# A nanobody interface with a Leptospira DUF1564 protein

The target is a DUF1564 family protein from Leptospira, and the sequence used may be a single domain of it.

Target sequence: MEEKFVQYLIRKKVLRRIDLRVSSDLSLLWDFAVRKTGDPKFLYSHLLQSYRIRKVGGRLSQWEFRKFARNDSRKRICVDFRDYWESACLAYGHGTSVSGFMNALLELEKDRLSRPSALFGLDRVA

The binder is a 114-residue nanobody (VHH). Numbering runs sequentially along each chain and follows no antibody scheme.

Starting design: QVQLVETGGGLVQPGGSLRLSCTASGFSLSLFYVTWYRQAPGKQRELVAVINSDGDRTNYTDSVRGRFTISRDNTKNMVYLQMNSLKPEDTAVYYCNVEVNDSWGQGTQVTVSS

In silico complex, binder last:
């Protein structure tokens, strides 16, 4: 996407640029999932959709949300403006930061996001 | 760096058993599916078994189903392949893999011969 058009969409509150903290142990999964979905904003939207569809709010009530150290990854990404606002509201409701909330969702989705391509045909060999 | 190490291979007679181990350095396996592959001389690498991150879902290629069992111990950062009722056709170098990184270990040789 051309950078001038991205800046226009940010000004129009269609996109928002954020710094998302990702725990070091989850960073490989984040990067892999971005490659599979094609763009960080699609992964972000998918994680929020998984929250709604799988109704994980109850599991999150007992969740120990991550705190972030200096060596944890920082992902500078553009996301849908409404998705950011939804995530901020949900994170507040769960008593955590946006990064803490999104890391929890990423961890809960780990199997769906990390499923090997080879499972779509056990006879498929590279 | 991210590295996978396979151990436990060896020479065994038909009908015998071996247990292969896979360990990772530089990252935790507990977040990922882990797969076992094998490659016989002159053949393409083929999928053998797969286990999800928590170990409660597994699958196998048809030729090993019922004879091989994949399992994991996330507290030890290890994945295992228990191979029973071994056949000469199982002779291959066995590899574990995590697709999130294009990373292959050296593998461990399994030879089934009388």
């Amino acid at each position: 996407m051309e950078e001038k058009f991205v800046q226009y969409l940010i000004r129009k509150k269609v996109l928002r640029r954020i710094d998302l903290r990702v725990s070091s142990d989850l960073s490989l999964l984040w990067d892999f999932a971005v490659r599979k979905t094609g763009d960080p904003k699609f992964l972000y939207s998918h994680l929020l959709q998984s929250y709604r569809i799988r109704k994980v709010g109850g599991r999150l009530s007992q969740w120990e949300f991550r705190k972030f150290a200096r060596n944890d990854s920082r992902k500078r990404i553009c996301v849908d403006f409404r998705d950011y606002w939804e995530s901020a509201c949900l994170a507040y409701g769960h008593g955590t930061s946006v990064s803490g909330f999104m890391n929890a969702l990423l961890e809960l989705e780990k199997d769906r996001l990390s499923r090997p391509s080879a499972l779509f045909g056990l006879d498929r060999v590279a | 760096q991210v590295q996978l190490v396979e151990t436990g291979g060896g020479l065994v007679q038909p009908g015998g058993s071996l247990r292969l181990s896979c360990t990772a350095s530089g990252f935790s396996l507990s977040l990922f599916y882990v797969t076992w592959y094998r490659q016989a001389p002159g053949k393409q690498r083929e999928l053998v078994a797969v286990i999800n991150s928590d170990g409660d879902r597994t699958n196998y290629t048809d030729s090993v189903r019922g004879r091989f069992t994949i399992s994991r111990d996330n507290t030890k950062n290890m994945v295992y392949l228990q191979m029973n009722s071994l056949k000469p056709e199982d002779t291959a170098v066995y590899y574990c893999n995590v697709e999130v990184n294009d990373s292959w270990g050296q593998g461990t040789q399994v030879t089934v011969s009388s």

The site includes a hydrophobic helical patch (target L26, L28, L29 and F32), the charged pair K110 and D111, and the stretch from R115 to L122. Nothing here has been assayed: all structures and effects on binding are model predictions. Each round is compared with the reference, the best design up to that point.

## The CDR loops and the target's helices

Round 1 combines L31→F and F32→Q in CDR1 with E99→L in CDR3. Assuming the binder acquires all three, the complex is predicted to be less stable. In the reference, binder L31 and F32 lie against target L26 and L29, while binder E99 hydrogen-bonds to target S117. The variant cannot be placed reliably. A polar glutamine may suit the leucine patch poorly, but no substitution can be singled out.

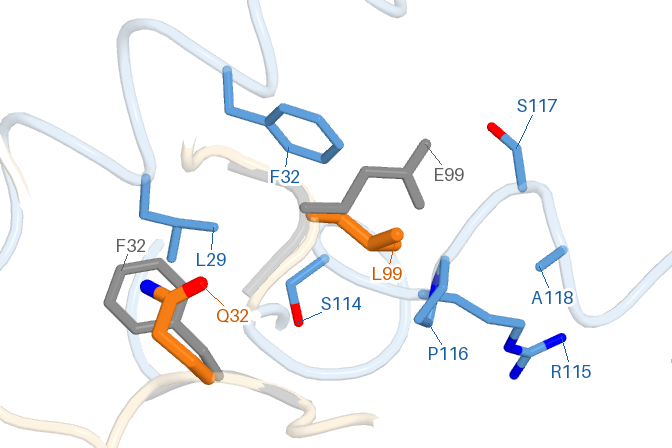
Binder E99→L and F32→Q laid onto the earlier pose near target L29, F32, P116 and S117, with old side chains gray, new ones orange and target residues blue. These views use one predicted model apiece and draw its polar contacts as dashes; a bond that most other predictions lack is treated as absent in the text.

Round 2 tries L31→I together with S53→T and D54→F in CDR2. The predicted affinity declines from the reference, and the variant's position on the target is uncertain. Binder S53 hydrogen-bonds to target D111 in the reference, and binder D54 forms a salt bridge with target K110. Phenylalanine cannot supply that charge pairing, which is one possible cause.

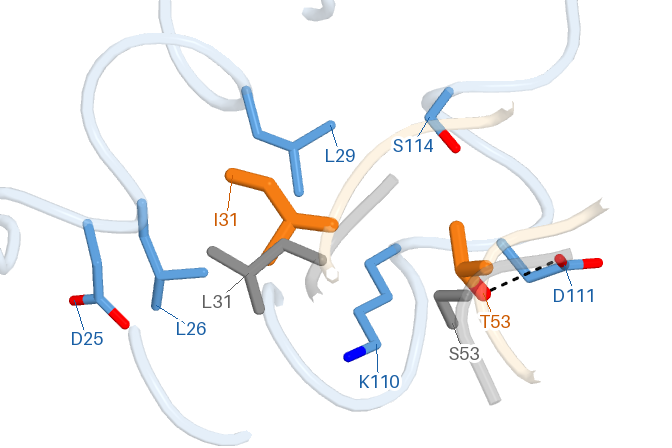
Binder L31→I and S53→T, with target L26, L29, K110 and D111.

Round 3 brings together L31→W, S53→T and V100→P. The predicted effect is that binding gets stronger, and the variant becomes the reference. The pose shifts. Where leucine met only target L26, the broad indole of W31 spans target D25, L26, L29, E107 and K110 and hydrogen-bonds to D25. Binder T53 keeps the hydrogen bonds to target D111 and fits more closely against it, while P100 adds target L28 to its contact with target F32. All three plausibly help, outweighing the loss of binder E99's side-chain contact with target S117.

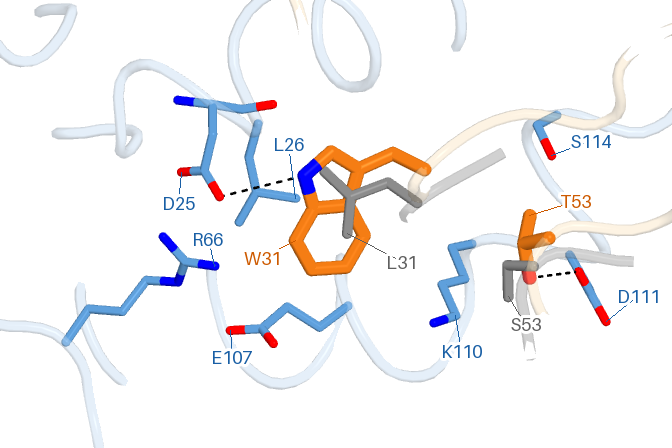
Binder L31→W and S53→T, with target D25, L26, E107, K110 and D111.

Round 4 makes the substitutions T53→Y, R57→H and P100→I. Should they be adopted, the target is expected to be held far more weakly. In the reference, these positions meet target K110 and D111, L122, and L28 and F32, respectively. No dependable pose emerges for the variant. Tyrosine may be too large for threonine's place beside target D111, though the other changes could also be responsible.

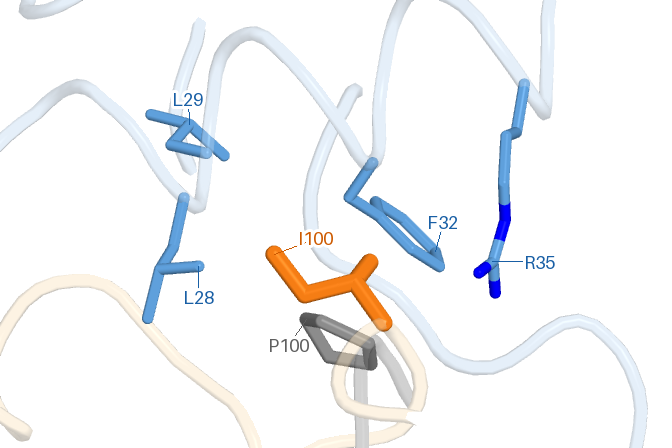
Binder P100→I, with target L28, L29, F32 and R35.

## Around target S114 and P116

Round 5 tests Y33→A alone, which appears highly detrimental to predicted binding. The CDR1 tyrosine lies against target D111, S114, R115, P116 and L122, and its backbone hydrogen-bonds to S114. With alanine, the model finds no convincing placement. Alanine retains the backbone groups, so the lost side chain is probably what matters: it fills the middle of the interface.

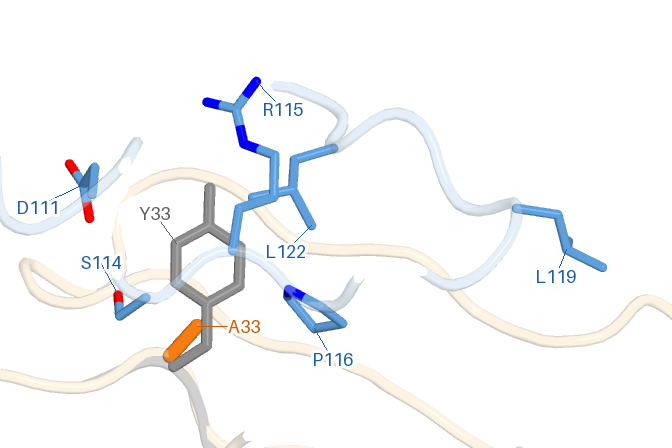
Binder Y33→A, with target D111, S114, R115, P116 and L122.

Round 6 introduces F27→Y, Y33→R and G55→N. All told, this variant is predicted to bind much more weakly, and its pose is unresolved. Binder F27 rests on target L28 in the reference, while G55 has no steady partner. Losing the Y33 ring is the leading suspect, since a flexible arginine offers no comparable flat surface, but it is not tested separately.

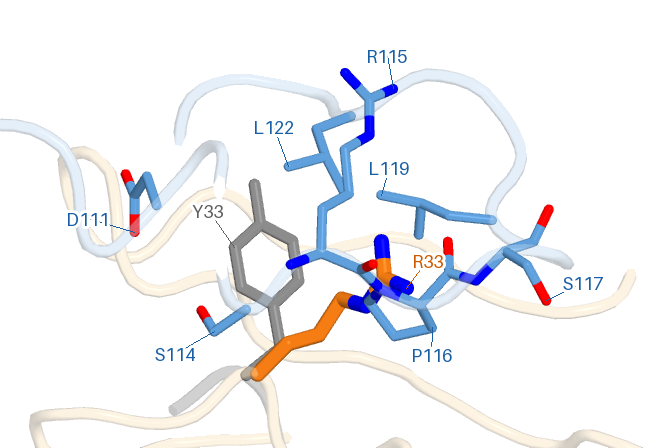
Binder Y33→R laid onto the earlier pose near target D111, S114, R115 and P116.

Round 7 changes only E99→P. With this substitution, the complex is predicted to be far more stable, and it is carried forward. The glutamate sits against target F32 and P116 with no salt bridge to offset its charge. Proline meets target F32 and S114, and a salt bridge appears elsewhere between binder R65 and target D123. The gain probably comes from removing a charge from a nonpolar spot and stiffening CDR3 next to P100.

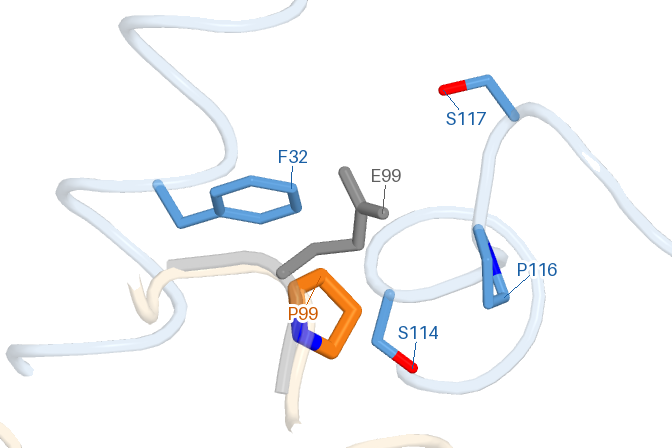
Binder E99→P, with target F32, S114, P116 and S117.

Round 8 combines F32→I, Y33→T and T58→R. Computed affinity falls far below the reference, and no trustworthy pose remains. In the reference, binder F32 covers target L28, L29 and S114, and T58 lies by target V125 with a backbone hydrogen bond to D123. Replacing adjacent aromatic rings with smaller, branched side chains plausibly hollows out the interface, although the effect of R58 is unknown.

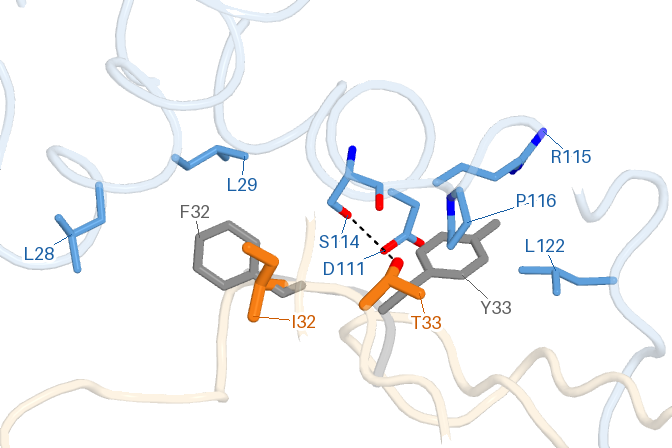
Binder Y33→T and F32→I, with target L28, L29, D111, R115 and P116.

Round 9 tries W31→L, P99→E and P100→A. The predicted effect is that binding gets weaker. Binder L31 reaches target L26 and K110 but gives up D25, L29 and E107. Binder E99 regains its hydrogen bonds to target S117, and A100 keeps proline's partners. The recovered bonds apparently cannot make up for the smaller side chain at 31 and the loss of both prolines.

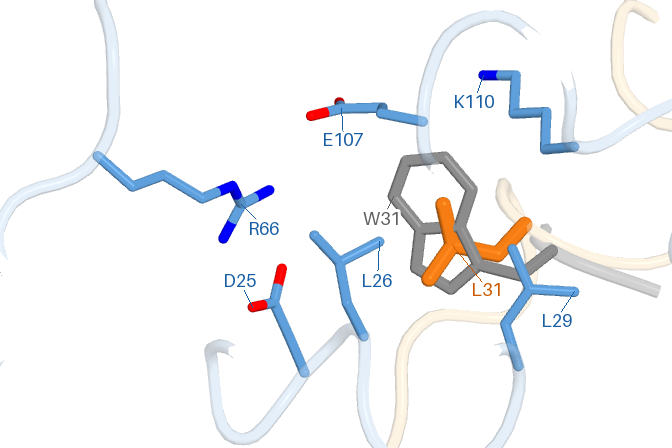
Binder W31→L, with target D25, L26, L29, E107 and K110.

## CDR2 and the target's C-terminal stretch

Round 10 tests N59→Y. Should it be adopted, the target is predicted to be held about equally tightly, so the reference stays. The asparagine lies along target F120, G121 and L122 and hydrogen-bonds to the G121 backbone. Tyrosine instead meets target L119 and R124. Binder L47 gains contact with target L122 while Y33 and R57 lose it, suggesting a roughly even trade.

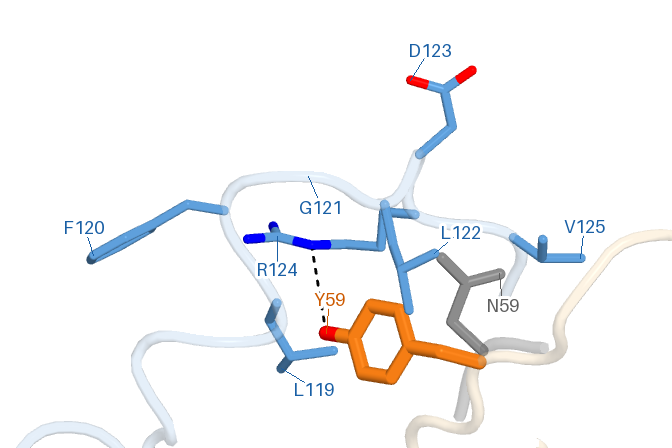
Binder N59→Y, with target L119, F120, G121, L122 and R124.

Round 11 tries N59→D, which appears inconsequential for predicted binding and is not kept. Aspartate retains only the contact with target F120, while binder R57 gains a salt bridge to target D111. Such different side chains faring alike suggests that the hydrogen bond from N59 is dispensable.

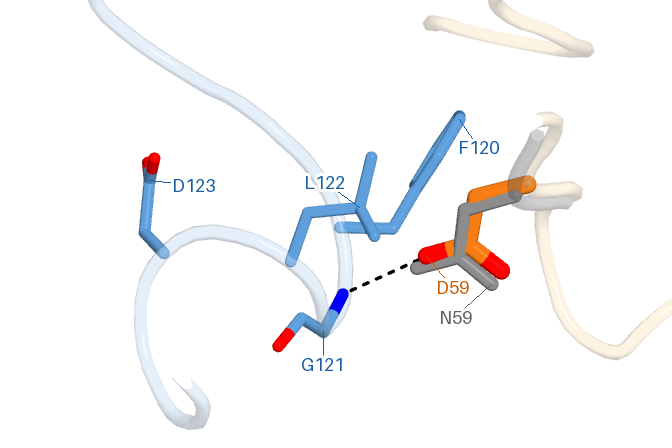
Binder N59→D, with target F120, G121, L122 and D123.

## Around target D25 and K110

Round 12 makes the substitutions W31→L, T53→S and P100→N. All told, the variant is expected to bind far more weakly, and it cannot be positioned with confidence. It removes the indole beside target D25 and the threonine methyl near target K110 and D111, and it puts a polar amide where proline met target L28 and F32. Each could contribute.

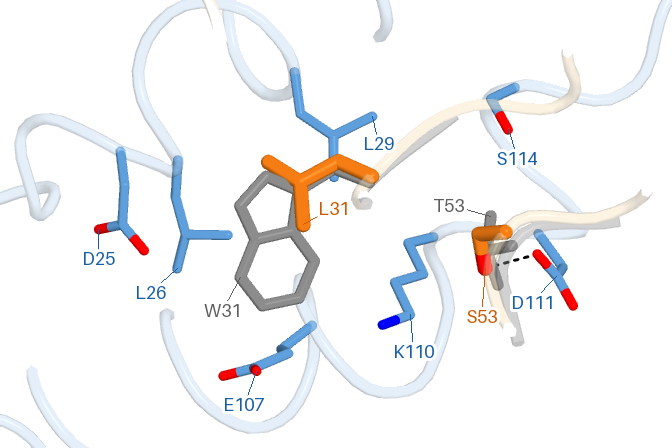
Binder W31→L and T53→S, with target D25, L26, E107, K110 and D111.

Round 13 changes S30→R in CDR1. Assuming the binder acquires it, the modelled complex is more stable, and this becomes the reference. Serine and arginine both only graze target K110, so the contacts do not explain the gain.

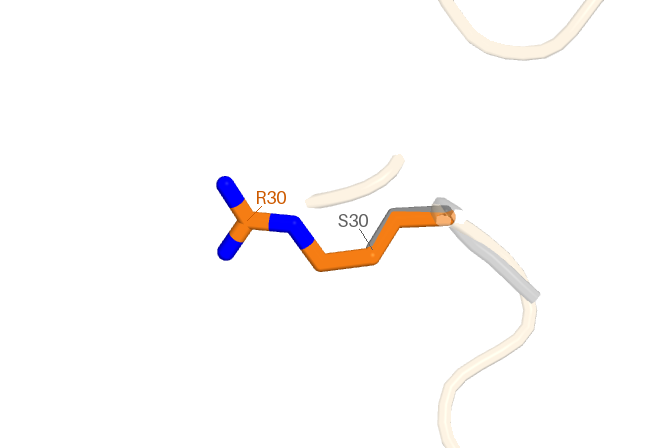
Binder S30→R, with no target residue close enough to be drawn.

Round 14 combines F27→V, S28→K and P100→I. Predicted affinity declines from the reference. The partners are unchanged: binder V27 meets target L28, K28 scarcely reaches target D25, and I100 meets target L28 and F32. A smaller side chain at 27 or a looser CDR3 could be the cause, but the contacts do not settle it.

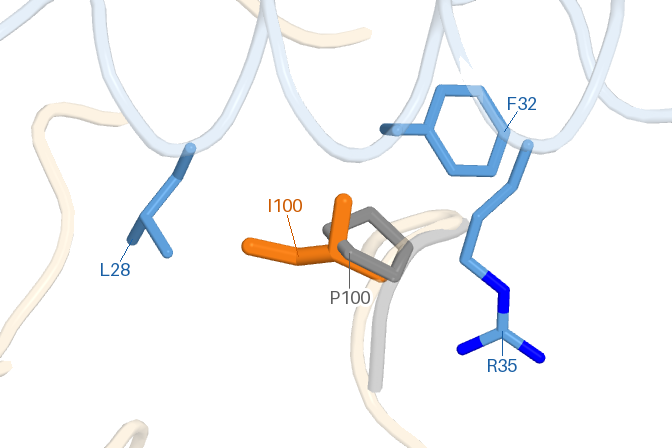
Binder P100→I, with target L28, F32 and R35.

Round 15 tests D54→F alone. The expected effect is that binding gets much weaker. The ring lies against target K110 and D111, but the salt bridge to K110 is gone, as are the hydrogen bonds from binder W31 to the target D25 side chain and from binder N52 to target D111. This charged patch seems to need a complementary charge more than added surface, which also fits round 2.

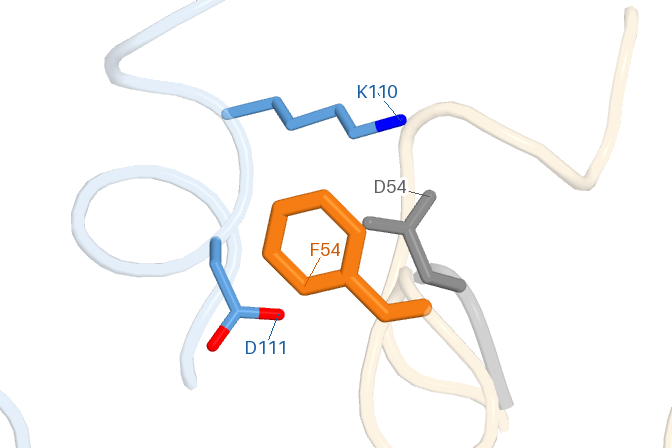
Binder D54→F, with target K110 and D111.

## From target F32 to L122

Round 16 makes the single substitution P100→Y. Should it be adopted, the target is predicted to be held far more weakly. Proline sits against target L28 and F32, whereas tyrosine leaves L28 and extends to K36, with a backbone hydrogen bond to R35. Binder P99 loses target F32, and binder W31 loses hydrogen bonds to target D25 and S114. The bulky ring probably unseats the neighbouring loops.

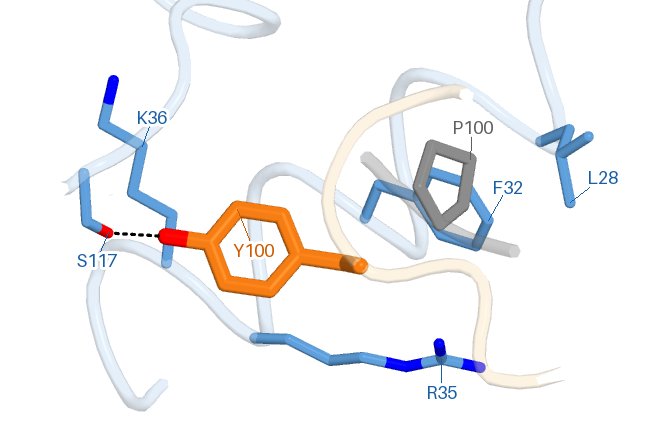
Binder P100→Y, with target L28, F32, R35 and K36.

Round 17 introduces Y33→R, T58→S and N59→D. The combination appears strongly detrimental to computed binding. Binder R33 forms salt bridges with target D111 and D123 but loses tyrosine's contact with target P116. Binder S58 stays marginal, and D59 hydrogen-bonds to the target G121 backbone, while W31 and N52 lose hydrogen bonds. Since N59→D alone was predicted to be neutral, suspicion falls mainly on arginine, whose charge pairs seem a poor replacement for the ring.

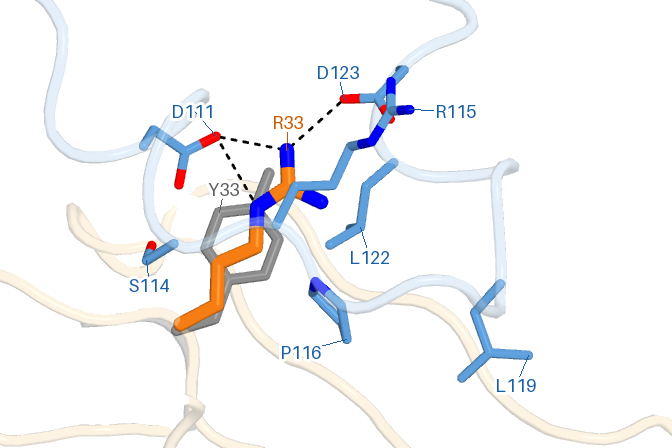
Binder Y33→R, with target D111, R115, P116 and D123.

Round 18 combines T35→M, V50→T and N59→Y. All told, this variant is predicted to bind more strongly, and it becomes the reference. Methionine reaches target P116, which threonine only brushed. Binder T50 keeps valine's contact with target L119, and Y59 covers both L119 and L122, although binder W31 loses its backbone hydrogen bond to target S114. Fuller coverage of this nonpolar stretch is a plausible reason. N59→Y alone made little difference earlier, so the credit stays with the combination.

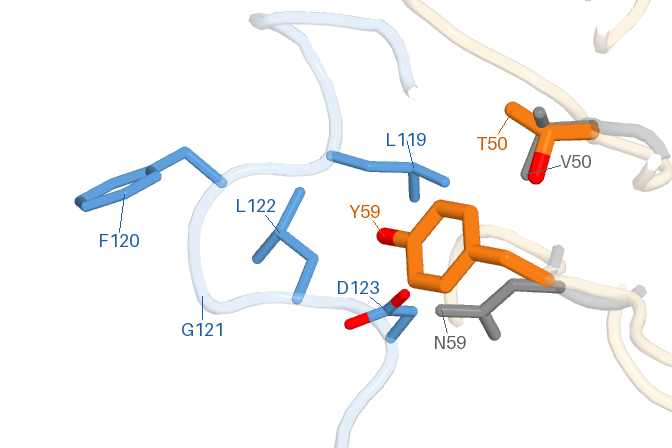
Binder N59→Y and V50→T, with target L119, F120 and L122.

## What the target wants from a binder

The best design is the round 18 variant, which carries S30→R, L31→W, T35→M, V50→T, S53→T, N59→Y, E99→P and V100→P. Its interface is modelled with confidence, and its predicted binding is far stronger than that of the starting design.

Final design: QVQLVETGGGLVQPGGSLRLSCTASGFSLRWFYVMWYRQAPGKQRELVATINTDGDRTYYTDSVRGRFTISRDNTKNMVYLQMNSLKPEDTAVYYCNVPPNDSWGQGTQVTVSS

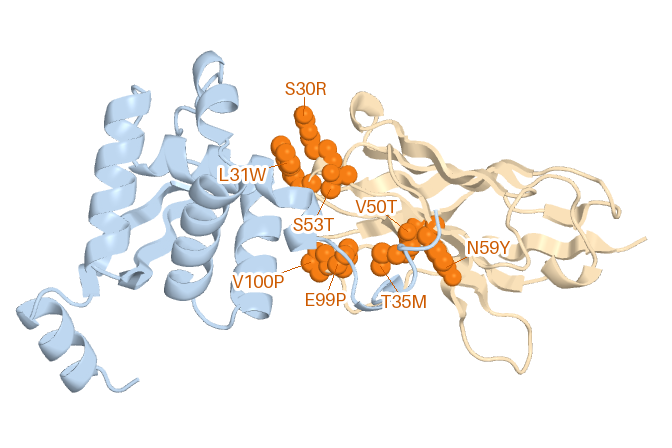
The whole final complex, with the target pale blue, the binder pale orange and side chains that differ from the start as orange spheres.

The predictions favor an aromatic core in CDR1. Binder W31 spans the target's helices and hydrogen-bonds to D25, binder F27 and F32 cover the leucine patch, and Y33 lies across target D111 and S114 to P116. Of these, only Y33 was changed in isolation, and every variant replacing it fares far worse.

Against target K110 and D111, they favor compact polar side chains in CDR2: N52 and T53 for hydrogen bonds, and an acidic residue at 54. Against target L28, F32 and P116, they favor small, rigid, nonpolar residues in CDR3, with the clearest evidence for proline at 99. Binder M35, T50 and Y59 together cover target P116, L119 and L122, though position 59 tolerates varied side chains. Arginine at 30 is favored for reasons the contacts leave open.

The predictions argue against shrinking Y33 or trading it for a charge, putting a hydrophobic ring at 54, returning glutamate to 99, and placing a bulky aromatic at 100.